Scientist: The target is a GNAT family N-acetyltransferase from the Terrabacteria group, and the binder is a 94-residue minibinder.

Target sequence: MQYPMFLSKRLTIRPFELDDAPRVQELAGDKEVAKTTTIIPHPYPDDWAEEWITSTHTAMDKGDSFHFAMVNEQNMLIGCIYLFINKKHNKGELGYWLGKSYWGKGYCTEAGQVIITYAFEELQLNRIYADAFTKNPASSKVMQKLGLKYEGTFKQSCLYWGVYEDTVVYGLTRSDYNKSK

Starting binder: GKEKEAREALAYFAVEFEKLNIALKKGLESIDELEKKLHKIYGIYYREKLKIFGPAATAGSGSESGKSPLEIEYISTFDAFYNKFYALVNKALQ

This is the structural model for those sequences.
């Protein structure tokens, strides 16, 4: 199966490879990264990265989700950007995580523009949405820069690390995307 | 079958989390040391979940609709142990 790959100004955005596993373990194993990223198990299990990478390939083959490594100009994997697909409702949940040392440099926004274009133009989704803990305003700022609009705050909607976290949801429809391009 | 394996795994996790909670409450080990032990528990949990229920349908949406009631109970029970431990950690850090 041929998987998509993309280029942006500073990034190669490609599927994960098994050789990425040690780097994924290093970046996702950081407690500060996992603290606001609910899909990352914490503490990160030993040798789990290979199993996770294999599962992303299976999911991409089925069209159920798409997980991409973000690789910088120094050929270093620095994070992940992903879409979970709801085929019944023709929508995608956008998510991302970035190694701590690469925060605040616009990488998620840069990758997000590429993935949103892919989602609407190639996957023909009707809607993209993303959520974040309200305590993580940096993620909400990325969503805003990507053109997603505030839709709601859900009080104490997610129990994470022993805390009932408030979440915020941002979204973008295909009609809104078409108006803004 | 799957029910017996799931109950045995959950019984193991209940004991291991109770050990963590007791050690935390009595100040017998640092939070860092307890998180290292949790690291091993979490690894076993993921491997047992894969063994008992197979690979997750990695489509995020409709996850409850794609999982059996047994798998939902297994996940929620483990999550309850995990969140109870971290509630105690949060209290200790106050």
């Amino acid at each position: 199966m041929q998987y998509p790959m993309f280029l942006s100004k500073r990034l190669t955005i490609r599927p994960f490879e098994l050789d990425d596993a040690p780097r994924v373990q290093e970046l996702a194993g950081d407690k500060e990264v996992a603290k606001t990223t609910t899909i990352i198990p914490h503490p990160y299990p030993d040798d789990w990265a290979e199993e996770w990478i294999t599962s992303t390939h299976t999911a991409m083959d089925k069209g159920d989700s798409f997980h991409f490594a973000m690789v910088n100009e120094q050929n270093m994997l620095i994070g992940c950007i992903y879409l979970f697909i709801n085929k019944k409702h023709n929508k995608g949940e956008l998510g991302y995580w970035l190694g701590k040392s690469y925060w605040g440099k616009g990488y998620c926004t840069e990758a997000g523009q590429v993935i949103i274009t892919y989602a609407f133009e190639e996957l023909q989704l009707n809607r993209i949405y993303a959520d974040a803990f309200t305590k993580n305003p940096a993620s909400s700022k990325v969503m805003q820069k990507l053109g997603l609009k505030y839709e709601g705050t859900f009080k104490q909607s997610c129990l994470y690390w022993g805390v009932y976290e408030d979440t915020v949801v941002y979204g973008l429809t295909r009609s809104d995307y078409n108006k803004s391009k | 079958g799957k029910e017996k394996e799931a109950r045995e795994a959950l019984a193991y996790f209940a004991v291991e989390f109770e050990k963590l909670n007791i050690a935390l409450k009595k100040g017998l080990e640092s939070i860092d040391e307890l998180e290292k032990k949790l690291h091993k528990i979490y690894g076993i949990y993921y491997r047992e979940k894969l063994k008992i229920f197979g690979p997750a349908a990695t489509a995020g949406s409709g996850s409850e609709s794609g999982k059996s009631p047994l798998e939902i109970e297994y996940i929620s029970t483990f999550d309850a142990f995990y969140n109870k431990f971290y509630a105690l950690v949060n209290k200790a850090l106050q």

What is the site like?

Colleague: It spans helices, strands and loops, mixing aromatic rings and prolines with polar groups. All structures and binding outcomes here are computed, not measured.

Scientist: Call the best design so far the template. Relative to the start, is R47->W/Y82->F, in helices 2 and 4, tighter or looser?

Colleague: Looser, by prediction. Neither design has a reliable placement on the target, so contacts can't explain it.

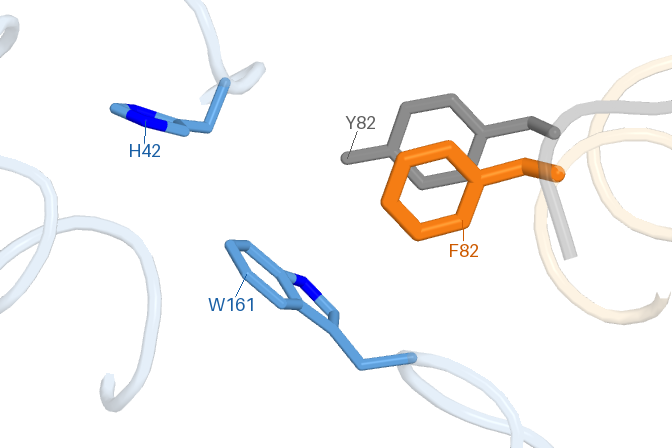
Y82->F near target H42 and W161, with the old side chain gray, the new one orange and target residues blue. Here and below, any dashes link polar atoms that lie close in one sampled model; the description keeps to bonds found in a majority of the models.

Scientist: Give me a call on Y46->V/S61->T, in helix 2 and a loop: keep, cut or indifferent?

Colleague: Cut; predicted binding worsens. The pose stays uncertain, and neither substitution can be singled out.

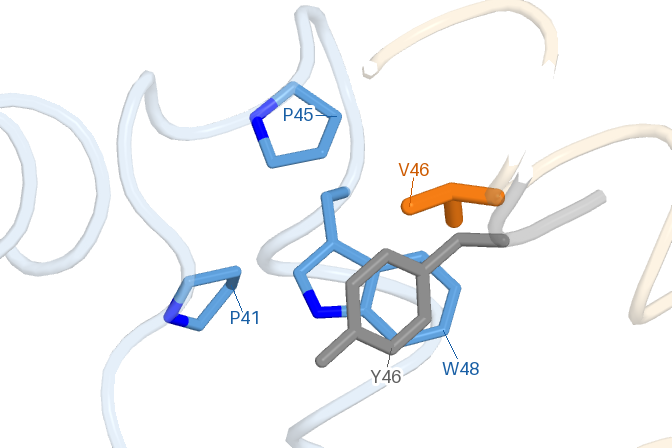
Y46->V near target P41, P45 and W48.

Scientist: What affinity change is expected for the loop substitution S63->D?

Colleague: None to speak of, and the pose is still unsettled.

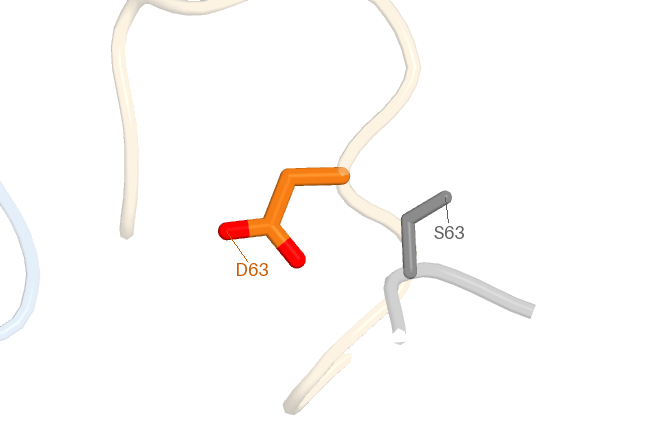
S63->D, with no target residue near enough to draw.

Scientist: Is K26->E/Y86->M, in helices 1 and 4, tighter or looser?

Colleague: Looser in the model, with no dependable contacts to interpret.

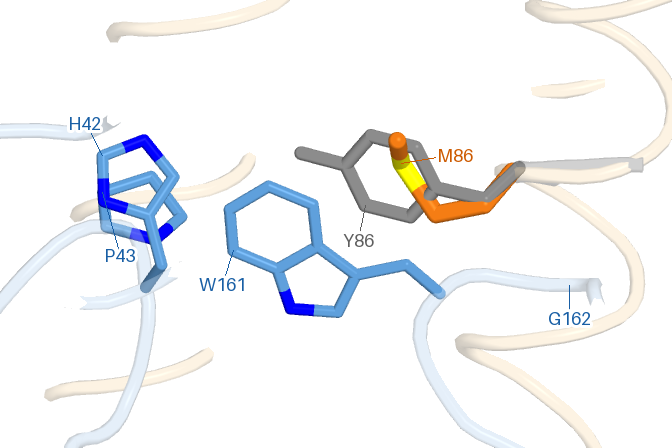
Y86->M near target H42, P43, W161 and G162.

Scientist: Keep or cut H39->V/Y86->I, in helices 2 and 4?

Colleague: Cut; modelled binding weakens. This mutant also lacks a clear placement, so the cause is unknown.

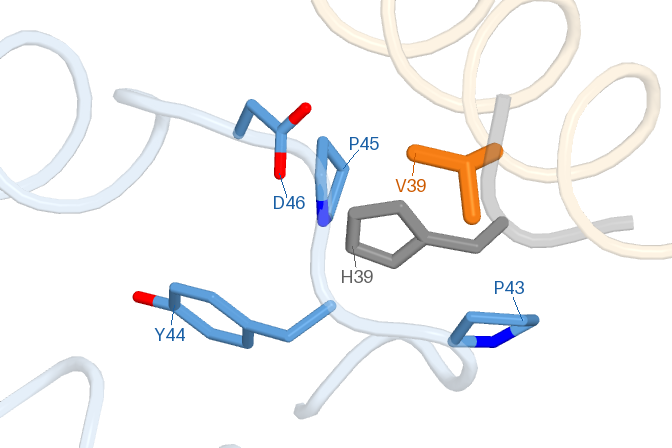
H39->V near target P43, Y44, P45 and D46.

Scientist: What is expected for H39->K?

Colleague: An increase in predicted affinity, making it the template. In a now well-defined pose, K39 lies along target P43, Y44 and P45 and forms a salt bridge with D46. Lysine probably suits this loop because its long stem covers the rings while its charge reaches the acid.

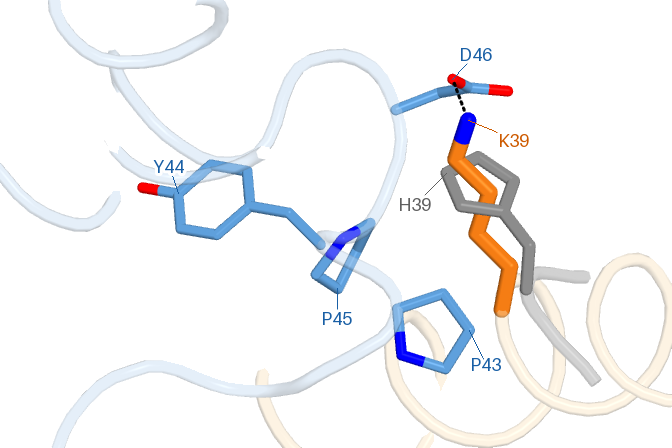
H39->K near target P43, Y44, P45 and D46.

Scientist: In helix 2, L38 rests on target P43. Is L38->F tighter or looser?

Colleague: Looser, as computed. F38 still meets P43, but binder E35 loses its salt bridge to target K31, and K39 leaves target Y44. The larger ring may nudge the helix out of position.

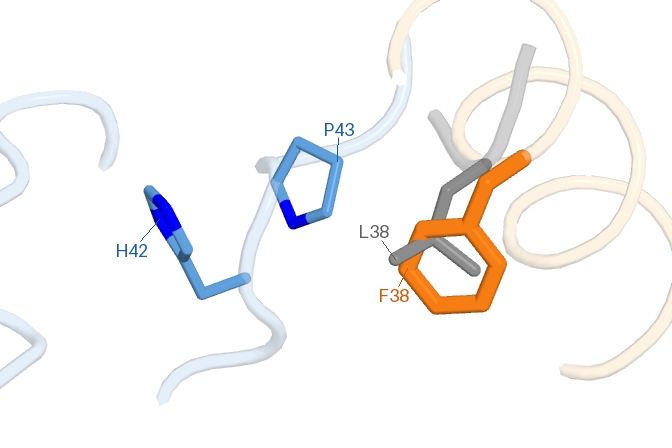
L38->F near target H42 and P43.

Scientist: Loop residue S65 has no lasting contact, while Y82 lies against target W161 and hydrogen-bonds to it and the H42 backbone. Your call on S65->D/Y82->A?

Colleague: Keep; predicted binding improves. D65 hydrogen-bonds to target N86 and Y129 and pairs with K91. A82 loses the tyrosine's contacts, and the E35 salt bridge goes, but binder N83 and Y86 bond to the backbones of target L159 and H42, respectively. The new polar contacts may outweigh the losses.

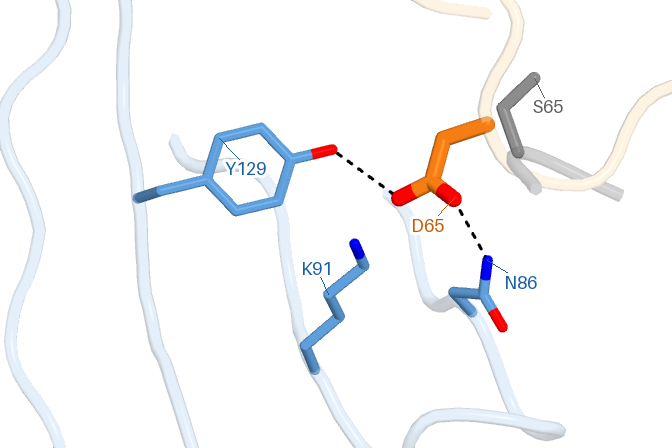
S65->D near target N86, K91 and Y129, with the old binder overlaid on the new pose.

Scientist: Y42 in helix 2 touches target P41, and P55 in helix 3 touches target S55 and T58. How should Y42->V/P55->I change affinity?

Colleague: An increase is predicted, so both carry forward. V42 sits on target P45, I55 has no stable partner, and binder L50 reaches target W48, though contacts with target Y129 and G162 drop away. A smaller residue at 42 might let helix 2 settle better, but the pair doesn't separate the effects.

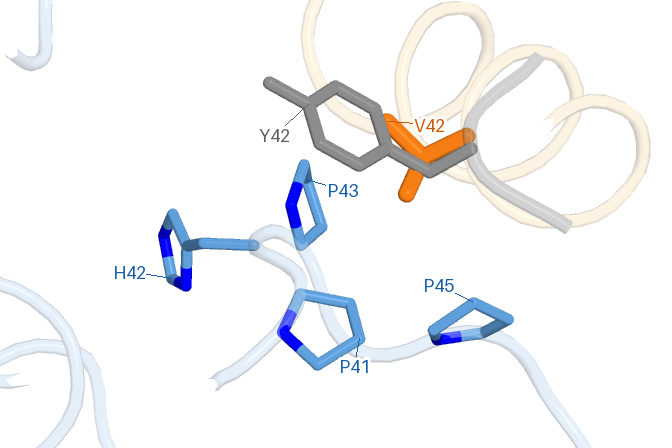
Y42->V near target P41, H42, P43 and P45.

Scientist: Beside V42, binder G43 only grazes target P45. Is V42->I/G43->S tighter or looser?

Colleague: Looser, the model says. S43 presses on P45, but I42 merely skims the target loop and K39 loses target Y44. There may be little room for added bulk here.

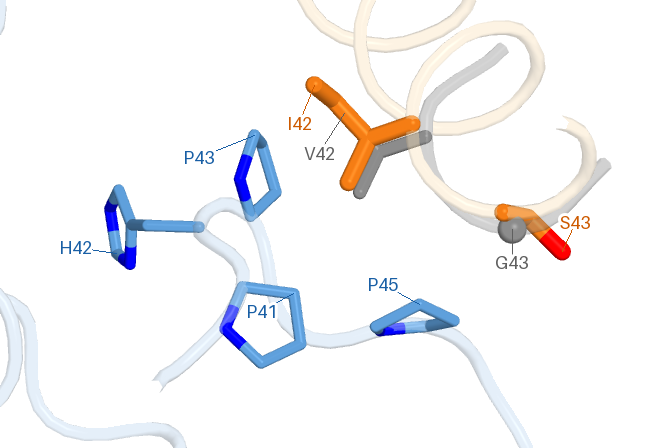
V42->I/G43->S near target P41, H42, P43 and P45.

Scientist: A82 holds no consistent contact. Keep or cut A82->Y?

Colleague: Keep; computed binding improves. The restored tyrosine again lies against target W161 and hydrogen-bonds to it and the H42 backbone. That suggests the earlier pair gained through D65, despite the alanine, although the template has since changed.

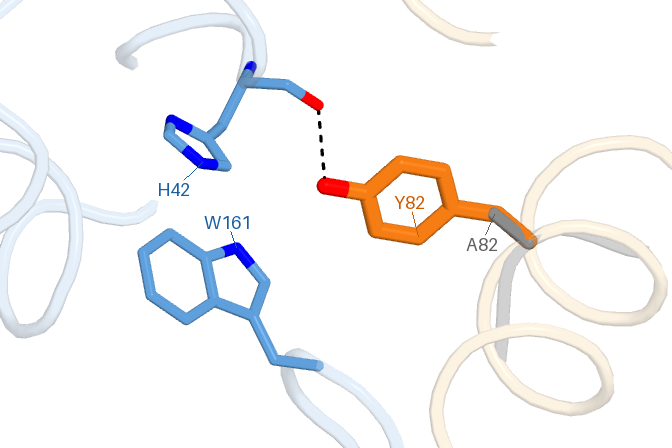
A82->Y near target H42 and W161.

Scientist: In helix 3, I55 lacks a firm contact and A56 brushes target S55. What is expected for I55->N/A56->R?

Colleague: No real change in predicted affinity, so the template stays. N55 meets target S55 while R56 finds no regular partner, apparently a minor exchange.

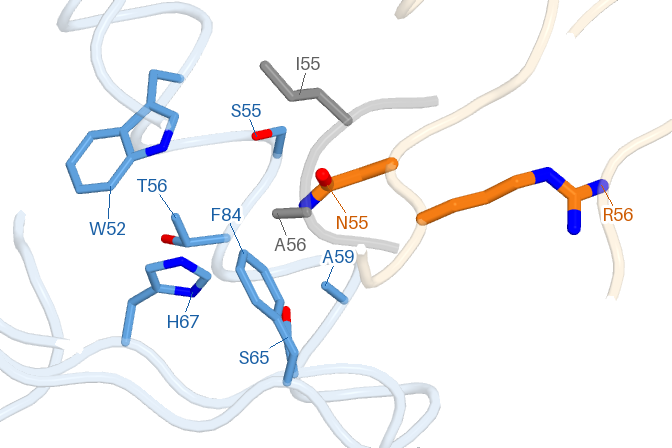
I55->N/A56->R near target W52, S55, T56 and A59.

Scientist: S63 has no persistent contact in this template. Is S63->D tighter or looser here?

Colleague: Neither; modelled affinity about matches the template. D63 grazes target N86, and binder I55 picks up target A59 and D64, without evident benefit.

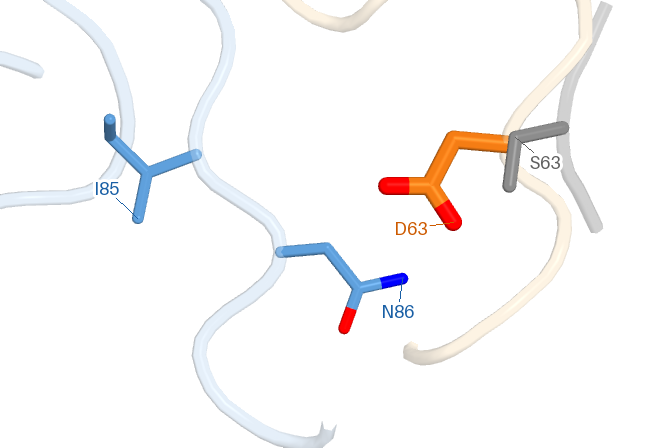
S63->D near target I85 and N86.

Scientist: D65 hydrogen-bonds to target N86, and Y86 leans on target W161. Your call on D65->T/Y86->W?

Colleague: Indifferent; predicted binding is flat, so neither is adopted. T65 gives up the bond and just brushes target I85, while W86 still covers W161. Either that bond matters little here or the substitutions offset each other.

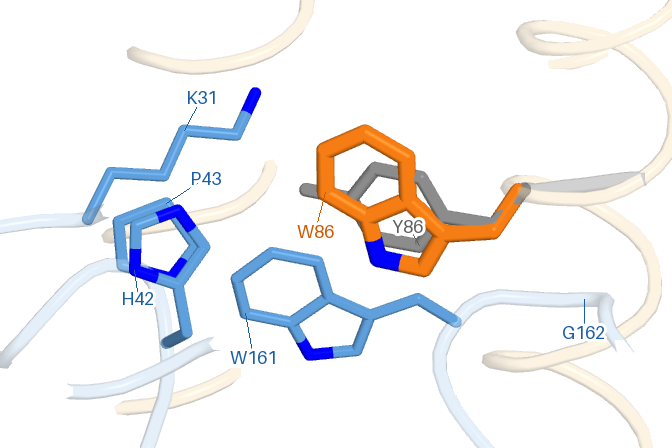
Y86->W near target K31, H42, P43, W161 and G162.

Scientist: The binder's A59, in helix 3, scarcely reaches target F84. What is the expected affinity change for A59->L?

Colleague: None to speak of, so alanine stays. Yet L59 nestles among target W52, S55, T56, H67 and F84, and binder T58 gains target W52. The contacts don't explain the flat result.

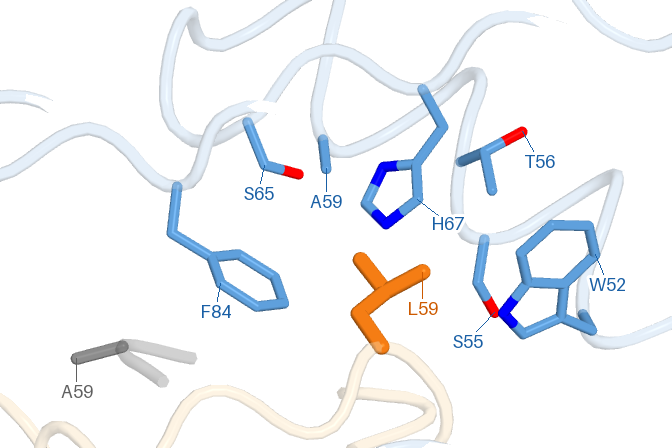
A59->L near target W52, S55, T56, H67 and F84, with the old binder overlaid on the new pose.

Scientist: Y46 lies against target P41 and W48, and loop residue G60 skims target F84. Is Y46->I/G60->S tighter or looser?

Colleague: Neither, by prediction, and the template stands. I46 retains both partners, while S60 has no lasting contact. A sizeable aliphatic side chain seems able to stand in for the ring.

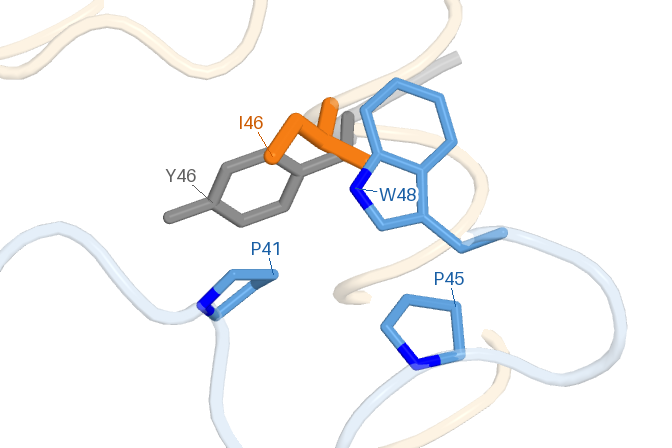
Y46->I near target P41, P45 and W48.

Scientist: K39 spans target P43 through D46, and Y46 still touches P41 and W48. Keep or cut K39->H/Y46->A?

Colleague: Cut; predicted binding worsens greatly. H39 touches target P43 and hydrogen-bonds to D46 and the Y44 backbone, but the salt bridge is gone. A46 retains only target W48, and V42 shifts off target P45. Histidine already ranks below lysine on its own, so it probably contributes, and the small alanine may compound the loss.

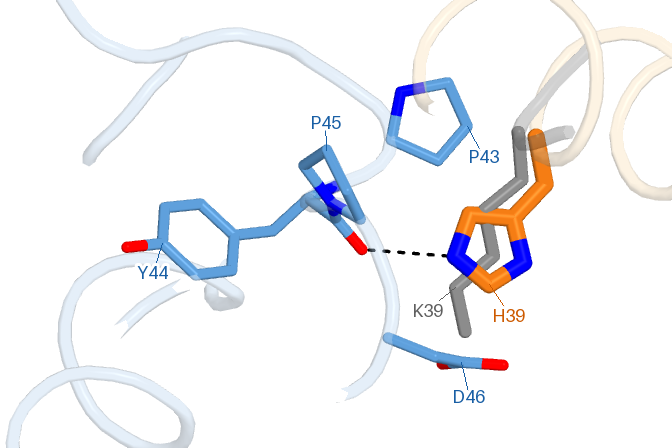
K39->H near target P43, Y44, P45 and D46.

Scientist: Binder I55 has no stable partner, and binder A59 only grazes target F84. What is expected for I55->P/A59->L?

Colleague: An increase in predicted affinity, so both are kept. P55 rests on target S55 and T58, and L59 again sits among W52, S55, T56, H67 and F84. Binder T58 gains target W48 and a hydrogen bond to S55, and S61 meets target F84, though R47 loses its salt bridge to target E51. Since leucine alone is neutral, proline seems to help in its company, perhaps by shaping how helix 3 meets the target.

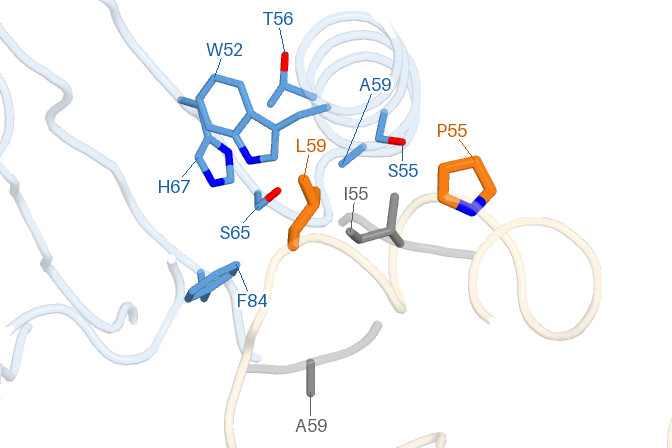
I55->P/A59->L near target W52, S55, T56, H67 and F84, with the old binder overlaid on the new pose.

Scientist: Which design ranks highest overall?

Colleague: That mutant, which differs from the start by H39->K/Y42->V/A59->L/S65->D. It is predicted to bind far better than the start, with a confidently modelled interface.

Final binder: GKEKEAREALAYFAVEFEKLNIALKKGLESIDELEKKLKKIVGIYYREKLKIFGPAATLGSGSEDGKSPLEIEYISTFDAFYNKFYALVNKALQ

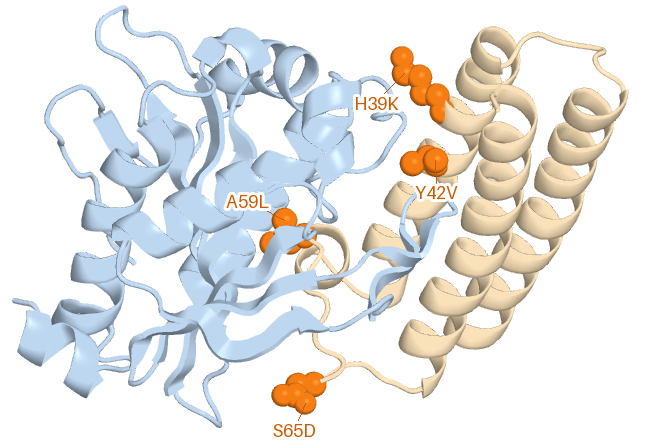
The final complex, with the target pale blue, the binder pale orange and side chains that differ from the start as orange spheres.

Scientist: So what does this target want from a binder?

Colleague: On helix 2, the predictions favor lysine at 39, lying along the target's proline-rich loop and pairing with D46. Around it they favor leucine at 38, compact residues at 42 and 43, and a substantial hydrophobic side chain at 46 spanning target P41 and W48.

On helix 3, they favor proline at 55 together with leucine at 59, facing the patch around target W52 and F84. Aspartate at 65 offers a hydrogen bond to target N86, though it may be replaceable. Helix 4 does best with tyrosine at 82, linking target H42 and W161, and accommodates tyrosine or tryptophan at 86.

They disfavor phenylalanine at 38, enlarging V42 and G43 together, and alanine at 82. Histidine at 39 combined with alanine at 46 carries the largest predicted penalty.